Researcher: What is the target, and where is the site?

Modeller: It is small ribosomal subunit protein bS6 from Planctomycetota, possibly just one domain. The site spans a glycine-containing loop and a nearby stretch of helix, loop and strand. Structures and binding outcomes alike come from computer models, not measurements.

Researcher: The target sequence is MLQTGTYEGMFVLEPTLAGKDWNKVVEHVHGLATKHGAEILASNKWGDRKLAYEIGGHKRGAYMLLYFKGDTQLVTKIDREAQLSDIVLRHVLVRVEAVPPPEEQVAPVPPSAADRK

The starting binder, a nanobody, is EVQLQASGGGLVQAGGSLRLSCAASRSLSDFKVMGWYRQAPGKQRELVASIWRSGFTRYPDSVKGRFAISRDNAENTVYLQMNSLKPEDTAVYYCNTTTLRLRQFWGQGTQVTVSS

Structure prediction before any mutation:
């Protein structure tokens, strides 16, 4: 039985590319999901933030919160695509019951918990 | 587990060149990024070069134009070509990798000493 789910994705993105052309970075991240048939439900820029640990010399990353809907089997493929991407430094995908209201999708107010991750 | 073996360090006069090698125990296709870092006595470790899966490279301003990172996928080896060396480049150089699952591994250091 095929199951459709709603997913929340936090993506930590290469900050130099994100700073130069955010729209291209968004297209890349959305493409990781849509090429496997997922539907983008919401996408939010959380902005540049300090990493808990550096990756490849990056001490900061650009955070994006994404909500999408898709077949549960496709999430594994999306996870793999994000692992292989040079643009995605880190990601976390979590199944959720529903997309929260837009006001709950925005970054916390600085110098908030976002700097304590 | 990933093992990284760094080599190629040594003593060189200012203006000289060295090439460091970092041999990995696995295919480089298992890594998200590989890099070279250095640490001089009393200083914090700093990135000197990184190379990503697509071949994209990154350098801090202090070495840009003088150092070049490259790789040989068939030999599972990453190189650091260091040109126009200065005494301030004296440090222990370490190679590092971050795997696709974001585990990090470090090689043993190789000493680079640049005399004036």
């Amino acid at each position: 039985m095929l199951q459709t789910g709603t997913y929340e994705g936090m993506f930590v993105l290469e900050p130099t590319l994100a700073g130069k052309d955010w729209n291209k970075v968004v297209e890349h991240v959305h493409g990781l999901a849509t090429k496997h048939g997922a539907e983008i439900l919401a996408s939010n820029k959380w902005g540049d933030r300090k990493l808990a640990y550096e990756i490849g010399g990056h001490k900061r990353g650009a955070y994006m919160l994404l909500y999408f809907k898709g077949d549960t089997q496709l999430v594994t493929k999306i996870d793999r695509e994000a692992q292989l991407s040079d643009i995605v430094l880190r990601h976390v995908l979590v199944r959720v019951e529903a997309v929260p209201p837009p006001e709950e999708q925005v970054a916390p107010v600085p110098p908030s918990a976002a700097d304590r991750k | 587990e990933v093992q990284l073996q760094a080599s190629g360090g040594g003593l060189v006069q200012a203006g000289g060149s060295l090439r460091l090698s970092c041999a990995a125990s696995r295919s480089l296709s298992d890594f998200k990024v590989m890099g070279w870092y250095r640490q001089a006595p009393g200083k914090q470790r700093e990135l000197v070069a990184s190379i990503w899966r697509s071949g994209f490279t990154r350098y801090p301003d202090s070495v840009k134009g003088r150092f070049a990172i490259s790789r040989d996928n068939a030999e599972n080896t990453v190189y650091l070509q260091m040109n126009s060396l200065k005494p301030e480049d004296t440090a222990v150089y370490y190679c590092n990798t971050t795997t696709l699952r974001l585990r990090q591994f470090w090689g043993q250091g190789t000493q680079v000493t640049v005399s004036s």

Modeller: Numbering is sequential along each chain, not by an antibody scheme. Each trial is compared with the parent, the best design so far.

Researcher: Take Trp52→Tyr in the binder's CDR2 with Leu100→Phe in CDR3. Is binding up, down or flat?

Modeller: Far down, by prediction. In the parent, Trp52 lies against target Gly56, His58 and Leu89, and Leu100 against Leu84. The variant has no reliable placement, and neither substitution can be singled out.

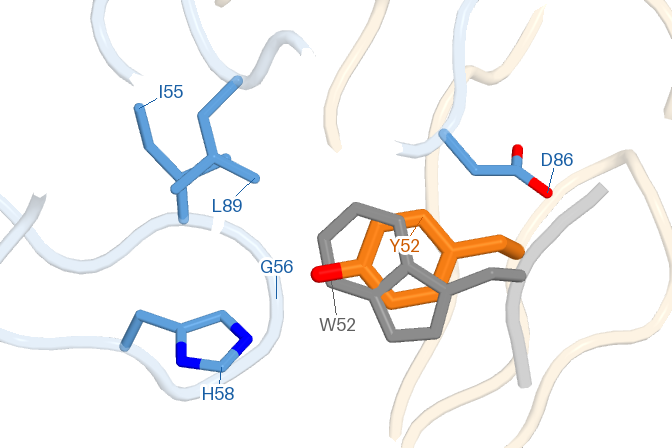
Trp52→Tyr near target Gly56, His58 and Leu89, with the old side chain gray, the new orange and target residues blue. These views use one predicted model apiece and draw its polar contacts as dashes; a bond that most other predictions lack is treated as absent in the text.

Researcher: Would a variant with Val33→Ala in CDR1, Arg53→Gly in CDR2 and Leu102→Phe in CDR3 beat the parent?

Modeller: Probably not; it is predicted to fall far short. The original residues touch target Gly56, Leu84 and Arg90, respectively. Trimming the first two may remove support, but no dependable complex emerges to show it.

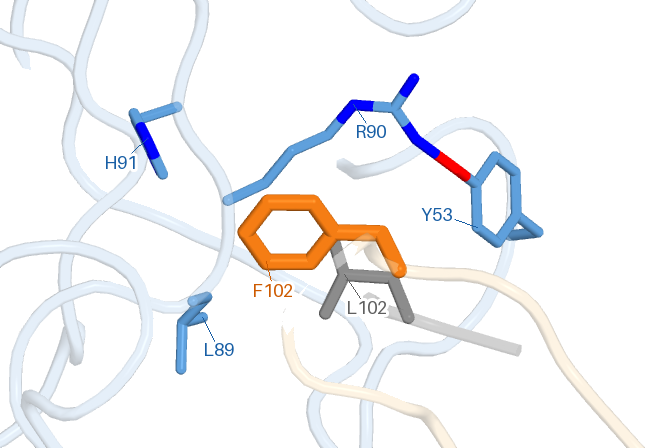
Leu102→Phe near target Tyr53, Arg90 and His91.

Researcher: Is Leu100→Phe alone worth synthesizing for tighter binding?

Modeller: No, it is predicted to bind far worse. Leucine rests on Leu84 of the target helix. The rigid ring may fit poorly in this parent, though its position is uncertain.

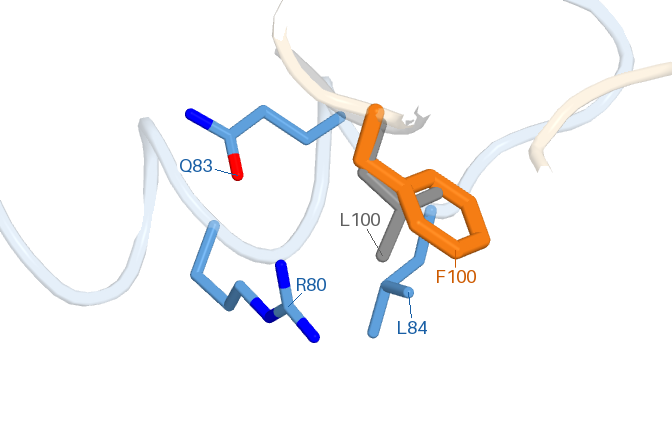
Leu100→Phe near target Arg80, Gln83 and Leu84.

Researcher: Which way does binding go with Lys32→Thr in CDR1?

Modeller: Sharply down in the model. Lysine hydrogen-bonds to the backbone of target Gln83, Ser85 and Val88 and leans on Leu89. The variant finds no convincing pose; threonine is presumably too short to reach those carbonyls at the helix's end.

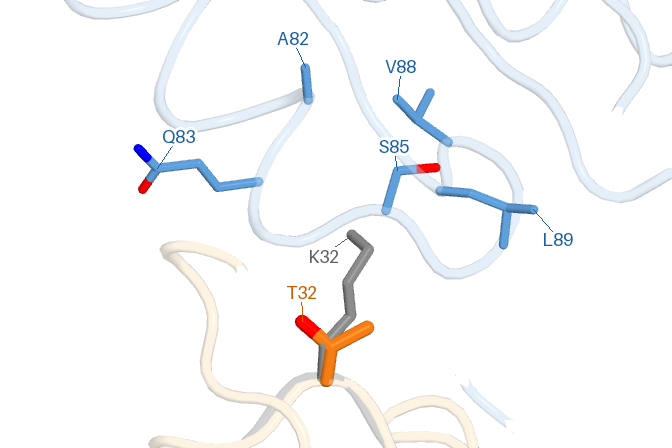
Lys32→Thr, overlaid on the parent's pose, near target Gln83, Ser85 and Val88.

Researcher: If built, would Arg53→Ser with Phe56→His, both in CDR2, outdo the parent?

Modeller: Most likely, yes; predicted binding improves, and both carry forward. Arg53 packed against target Leu84, whereas serine hydrogen-bonds to its backbone. His56 grazes target Asp86, where phenylalanine had no lasting contact. Binder Trp52 also gains Asp86, though Ser54 loses a backbone hydrogen bond to it. Small polar groups may suit this edge, but the credit is shared.

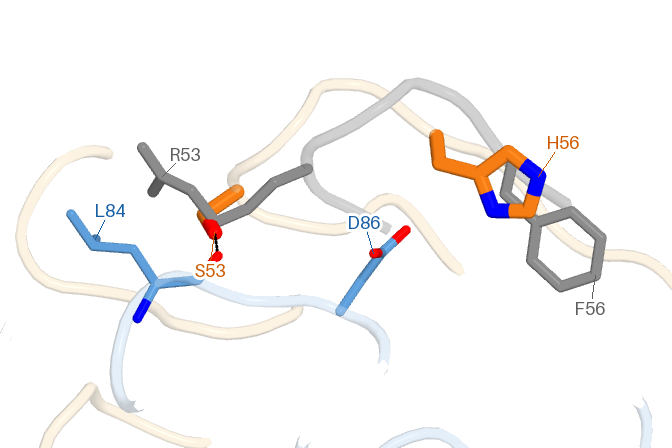
Arg53→Ser and Phe56→His near target Leu84 and Asp86.

Researcher: Is it worth making Trp52→Tyr, His56→Tyr and Leu100→Phe together?

Modeller: No, expect much weaker binding. Trp52 now spans target Ile55, Gly56, His58, Asp86 and Leu89, His56 brushes Asp86, and Leu100 touches Gln83 and Leu84. The variant cannot be placed confidently, so the cause is unresolved.

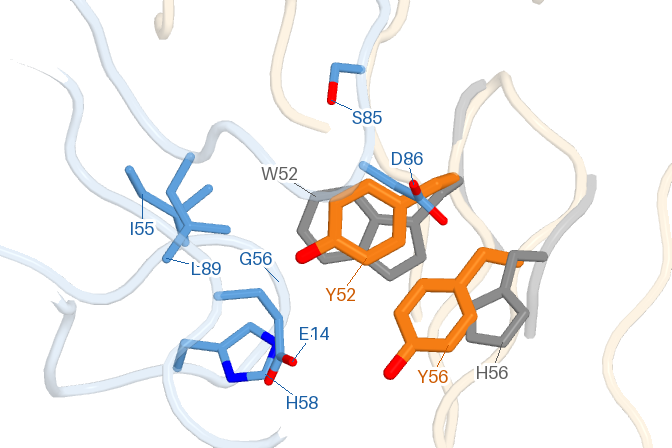
Trp52→Tyr and His56→Tyr, overlaid on the parent's pose, near target His58, Asp86 and Leu89.

Researcher: Up, down or flat after Trp52→Leu?

Modeller: Predicted binding drops steeply, with no trustworthy pose. Leucine is hydrophobic but probably cannot bridge the target's Gly56 loop and Leu89 as tryptophan's broad ring does.

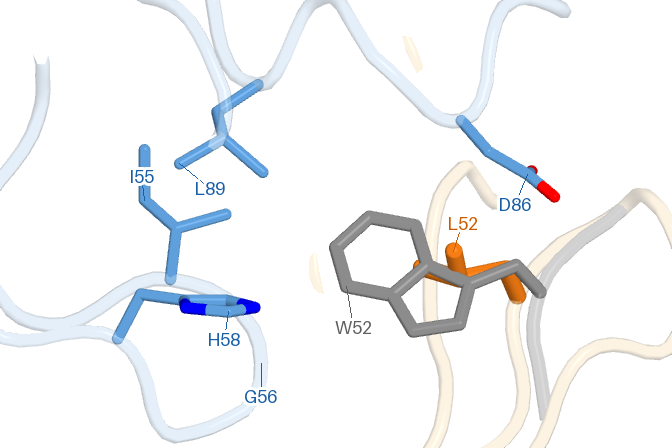
Trp52→Leu near target Ile55, Gly56, His58 and Leu89.

Researcher: Would Trp52→Tyr by itself beat the parent?

Modeller: Probably not; it is predicted to bind worse, though less drastically. Tyrosine keeps target Asp86 but loses Ile55, Gly56, His58 and Leu89, while binder Arg58 picks up packing on His58. A smaller aromatic seems only a partial replacement.

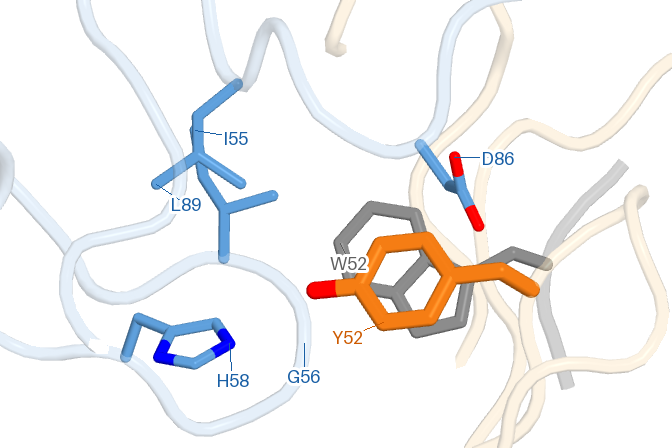
Trp52→Tyr near target Gly56, His58, Asp86 and Leu89.

Researcher: Does Trp52→Tyr with Arg58→Val in CDR2 and Leu102→Ile merit synthesis?

Modeller: No, computed binding is far worse, and the pose is unsettled. Besides tryptophan's contacts, this puts at risk Arg58's packing on target Glu14 and hydrogen bond to His58, and Leu102's contact with Arg90. The drop exceeds tyrosine's alone, suggesting an added cost.

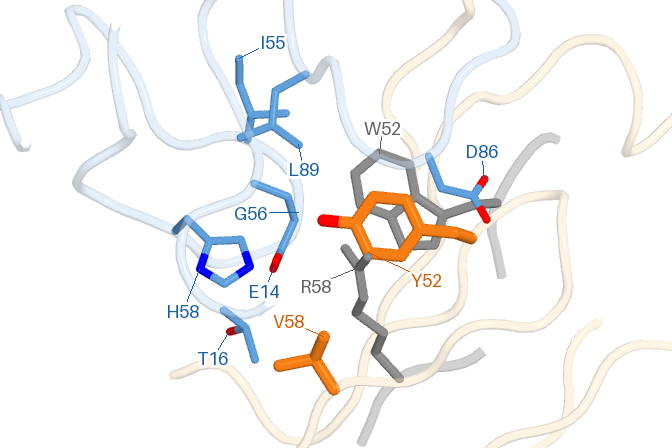
Trp52→Tyr and Arg58→Val near target Glu14, His58 and Leu89.

Researcher: Where does Leu100→Gln send binding?

Modeller: Far down, the model predicts, without a clear docking position. Leucine covers target Gln83 and Leu84, and a polar amide probably suits that packing role poorly.

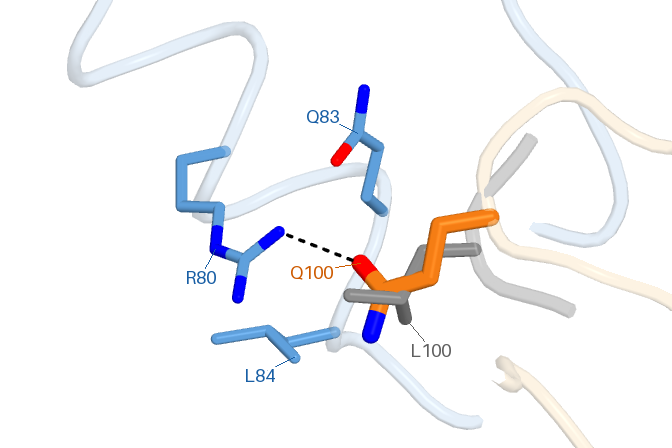
Leu100→Gln near target Gln83 and Leu84.

Researcher: Assuming Val33→Ser were built, would it come out ahead?

Modeller: Probably not; it trails badly in the prediction and has no secure pose. Valine sits against target Gly56. Glycine leaves the backbone exposed for close packing, which a small polar serine may fail to supply.

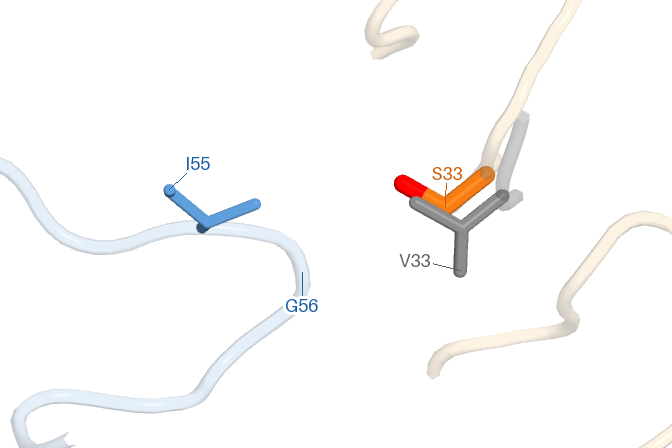
Val33→Ser near target Ile55 and Gly56.

Researcher: Is Leu102→Tyr worth making?

Modeller: Yes, likely so; predicted binding is far better, and it becomes the parent. Tyrosine keeps leucine's packing on target Arg90, adds packing on His91, and hydrogen-bonds to that histidine's backbone and side chain. Its own backbone bonds to target Tyr53. A ring with a polar tip seems to suit this strand. Elsewhere, binder Thr98 gains target Ile55 and Leu100 a backbone bond to Gln83, while Tyr37 loses its bond to Glu54.

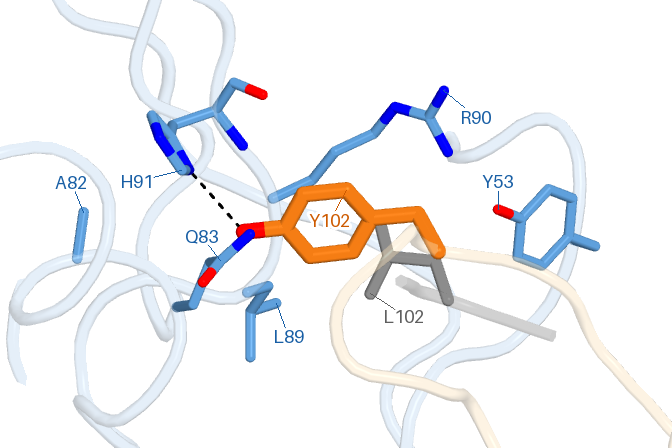
Leu102→Tyr near target Tyr53, Arg90 and His91.

Researcher: Up, down or flat with Lys32→Phe, Arg58→His and, in CDR3, Gln104→Ile?

Modeller: Predicted far down, with no credible complex. Lys32 hydrogen-bonds to the target backbone at Ala82, Gln83, Ser85 and Val88, Arg58 to target His58, and Gln104 to the Glu54 backbone. Phenylalanine and isoleucine side chains cannot make such bonds, a plausible but unisolated cause.

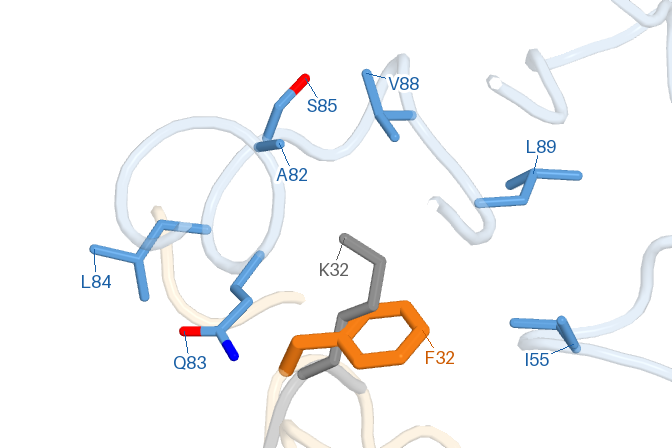
Lys32→Phe, overlaid on the parent's pose, near target Ala82, Gln83, Ser85 and Val88.

Researcher: Would Thr98→Glu, Leu100→Phe and Tyr102→Leu, all in CDR3, beat the parent?

Modeller: Most likely, yes; modelled binding improves, and all three carry forward. Glu98 keeps threonine's contact with target Ile55 and adds a salt bridge to Arg90. Phe100 packs on Gln83 but loses Leu84 and the backbone bond. Leu102 gives up His91, retaining Tyr53 and Arg90. Binder Tyr37 regains its bond to target Glu54, and Ser50 bonds to the Gly56 backbone. The charge pair may offset the losses, but it is not tested alone. Phe100 hurt earlier, so context apparently matters.

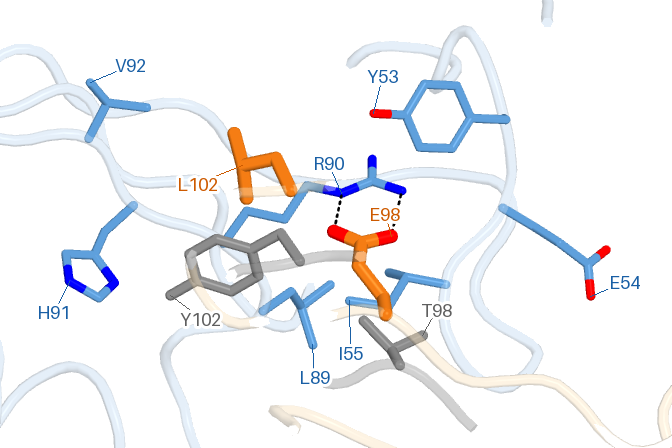
Tyr102→Leu and Thr98→Glu near target Ile55, Arg90 and His91.

Researcher: Should I synthesize Trp52→Leu with Gln104→Arg?

Modeller: No, it is expected to bind far worse. Leu52 touches only target Asp86, abandoning Ile55, Gly56, His58 and Leu89. Arg104 stays on target Tyr53 but loses the Glu54 backbone bond. Either loss could contribute.

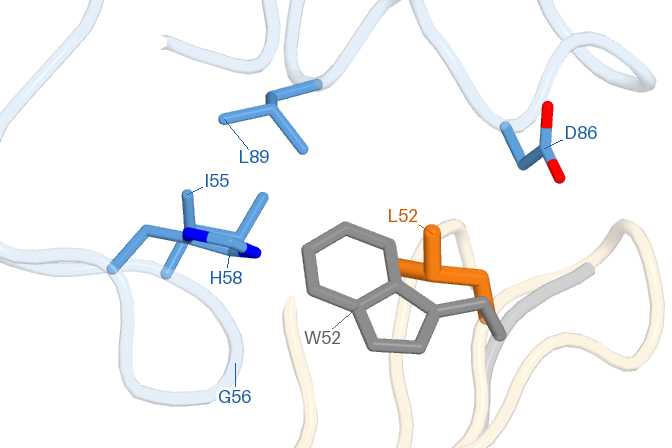
Trp52→Leu near target Ile55, His58, Asp86 and Leu89.

Researcher: How does binding move with Trp52→Asn, Ser53→Gln and Phe100→Ile?

Modeller: Steeply down by prediction, leaving no reliable pose. These replace tryptophan's broad packing, serine's bond to the backbone of target Gln83 and phenylalanine's contact with that residue. Earlier trials make tryptophan's loss a suspect.

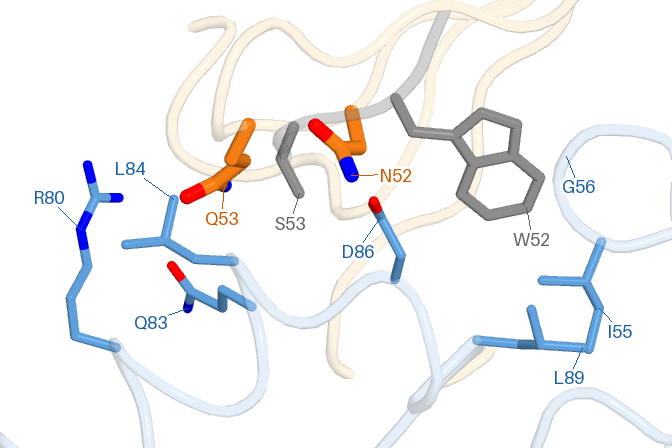
Trp52→Asn and Ser53→Gln near target Gly56, Gln83 and Leu89.

Researcher: Would Ser50→Ala with Ser54→His, both in CDR2, surpass the parent?

Modeller: Probably not; it is modelled as far weaker. Ala50 still touches target Gly56 but lacks the hydroxyl that bonded to its backbone. His54 packs on Asp86 as serine did, and binder Lys32 loses its bond to target Ser85. The lost bonds may explain the fall.

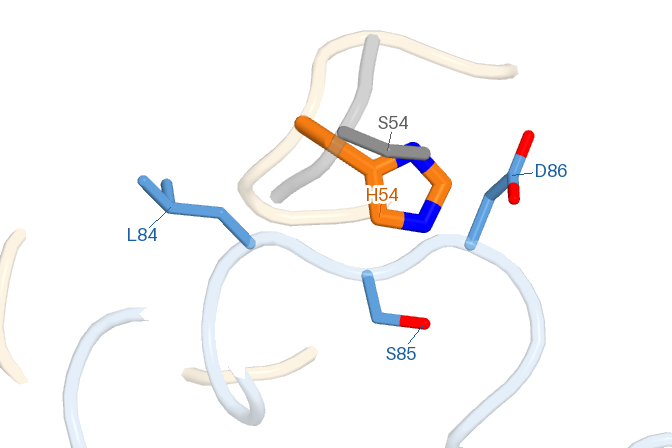
Ser54→His near target Leu84, Ser85 and Asp86.

Researcher: Is Arg58→Asn with Phe100→Ser worth building?

Modeller: No, predicted binding is much worse. Asn58 loses target His58, and Ser100 only skims Gln83 and His91. Binder Tyr37, Leu47 and Ser50 also lose contacts at target Gly56 and Gly57, so the shorter side chains may loosen the wider interface.

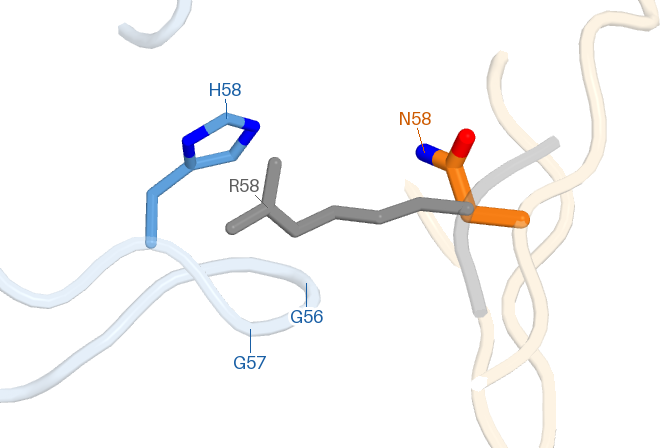
Arg58→Asn near target Gly56, Gly57 and His58.

Researcher: Up, down or flat for Ser50→Asp with Arg58→Lys?

Modeller: Far down in the prediction, with placement uncertain. Ser50 bonds to the backbone of target Gly56, and Arg58 rests on His58. Aspartate may bury a charge, and lysine lacks arginine's flat end, but their effects cannot be separated.

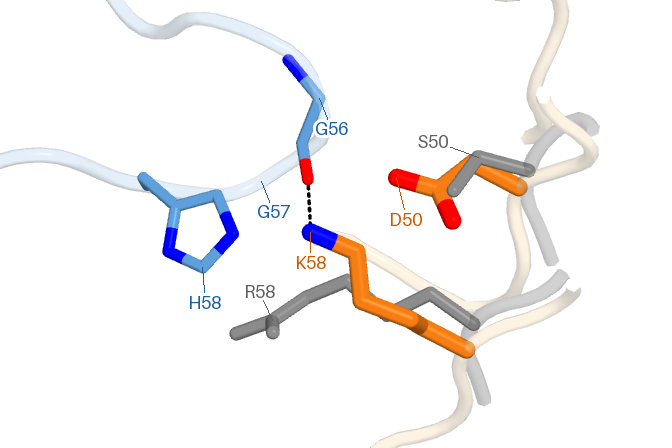
Arg58→Lys and Ser50→Asp near target Gly56, Gly57 and His58.

Researcher: Which design comes out best overall?

Modeller: The one carrying Arg53→Ser, Phe56→His, Thr98→Glu and Leu100→Phe, with position 102 back to leucine. It has a confidently modelled interface and is predicted to bind far better than the start.

Its sequence is EVQLQASGGGLVQAGGSLRLSCAASRSLSDFKVMGWYRQAPGKQRELVASIWSSGHTRYPDSVKGRFAISRDNAENTVYLQMNSLKPEDTAVYYCNTETFRLRQFWGQGTQVTVSS

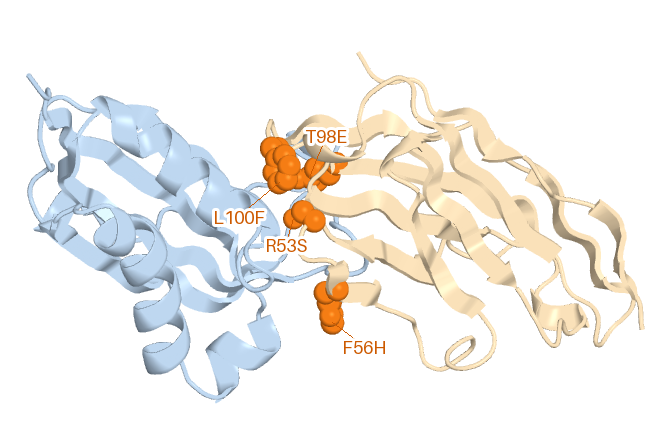
The final complex, with the target pale blue, the binder pale orange and side chains changed from the start as orange spheres.

Researcher: So what does this target want from a binder?

Modeller: The predictions favor Lys32 reaching the target backbone around Gln83 to Val88, Trp52 bridging the target's Gly56 loop and Leu89, and a compact hydrophobic Val33 against that loop. Binder position 100 favors a hydrophobic side chain beside target Gln83, leucine or phenylalanine depending on its neighbours. Target Arg90 is well served by Tyr102, which also reaches His91, or by Glu98 alongside Phe100 and Leu102.

With evidence only from combined substitutions, they also favor small serines at binder positions 50, 53 and 54, Arg58 against target His58, and Gln104 bonding to the target's Glu54 backbone. They argue against shortening Lys32, shrinking Trp52, or putting polar side chains at binder positions 33 and 100.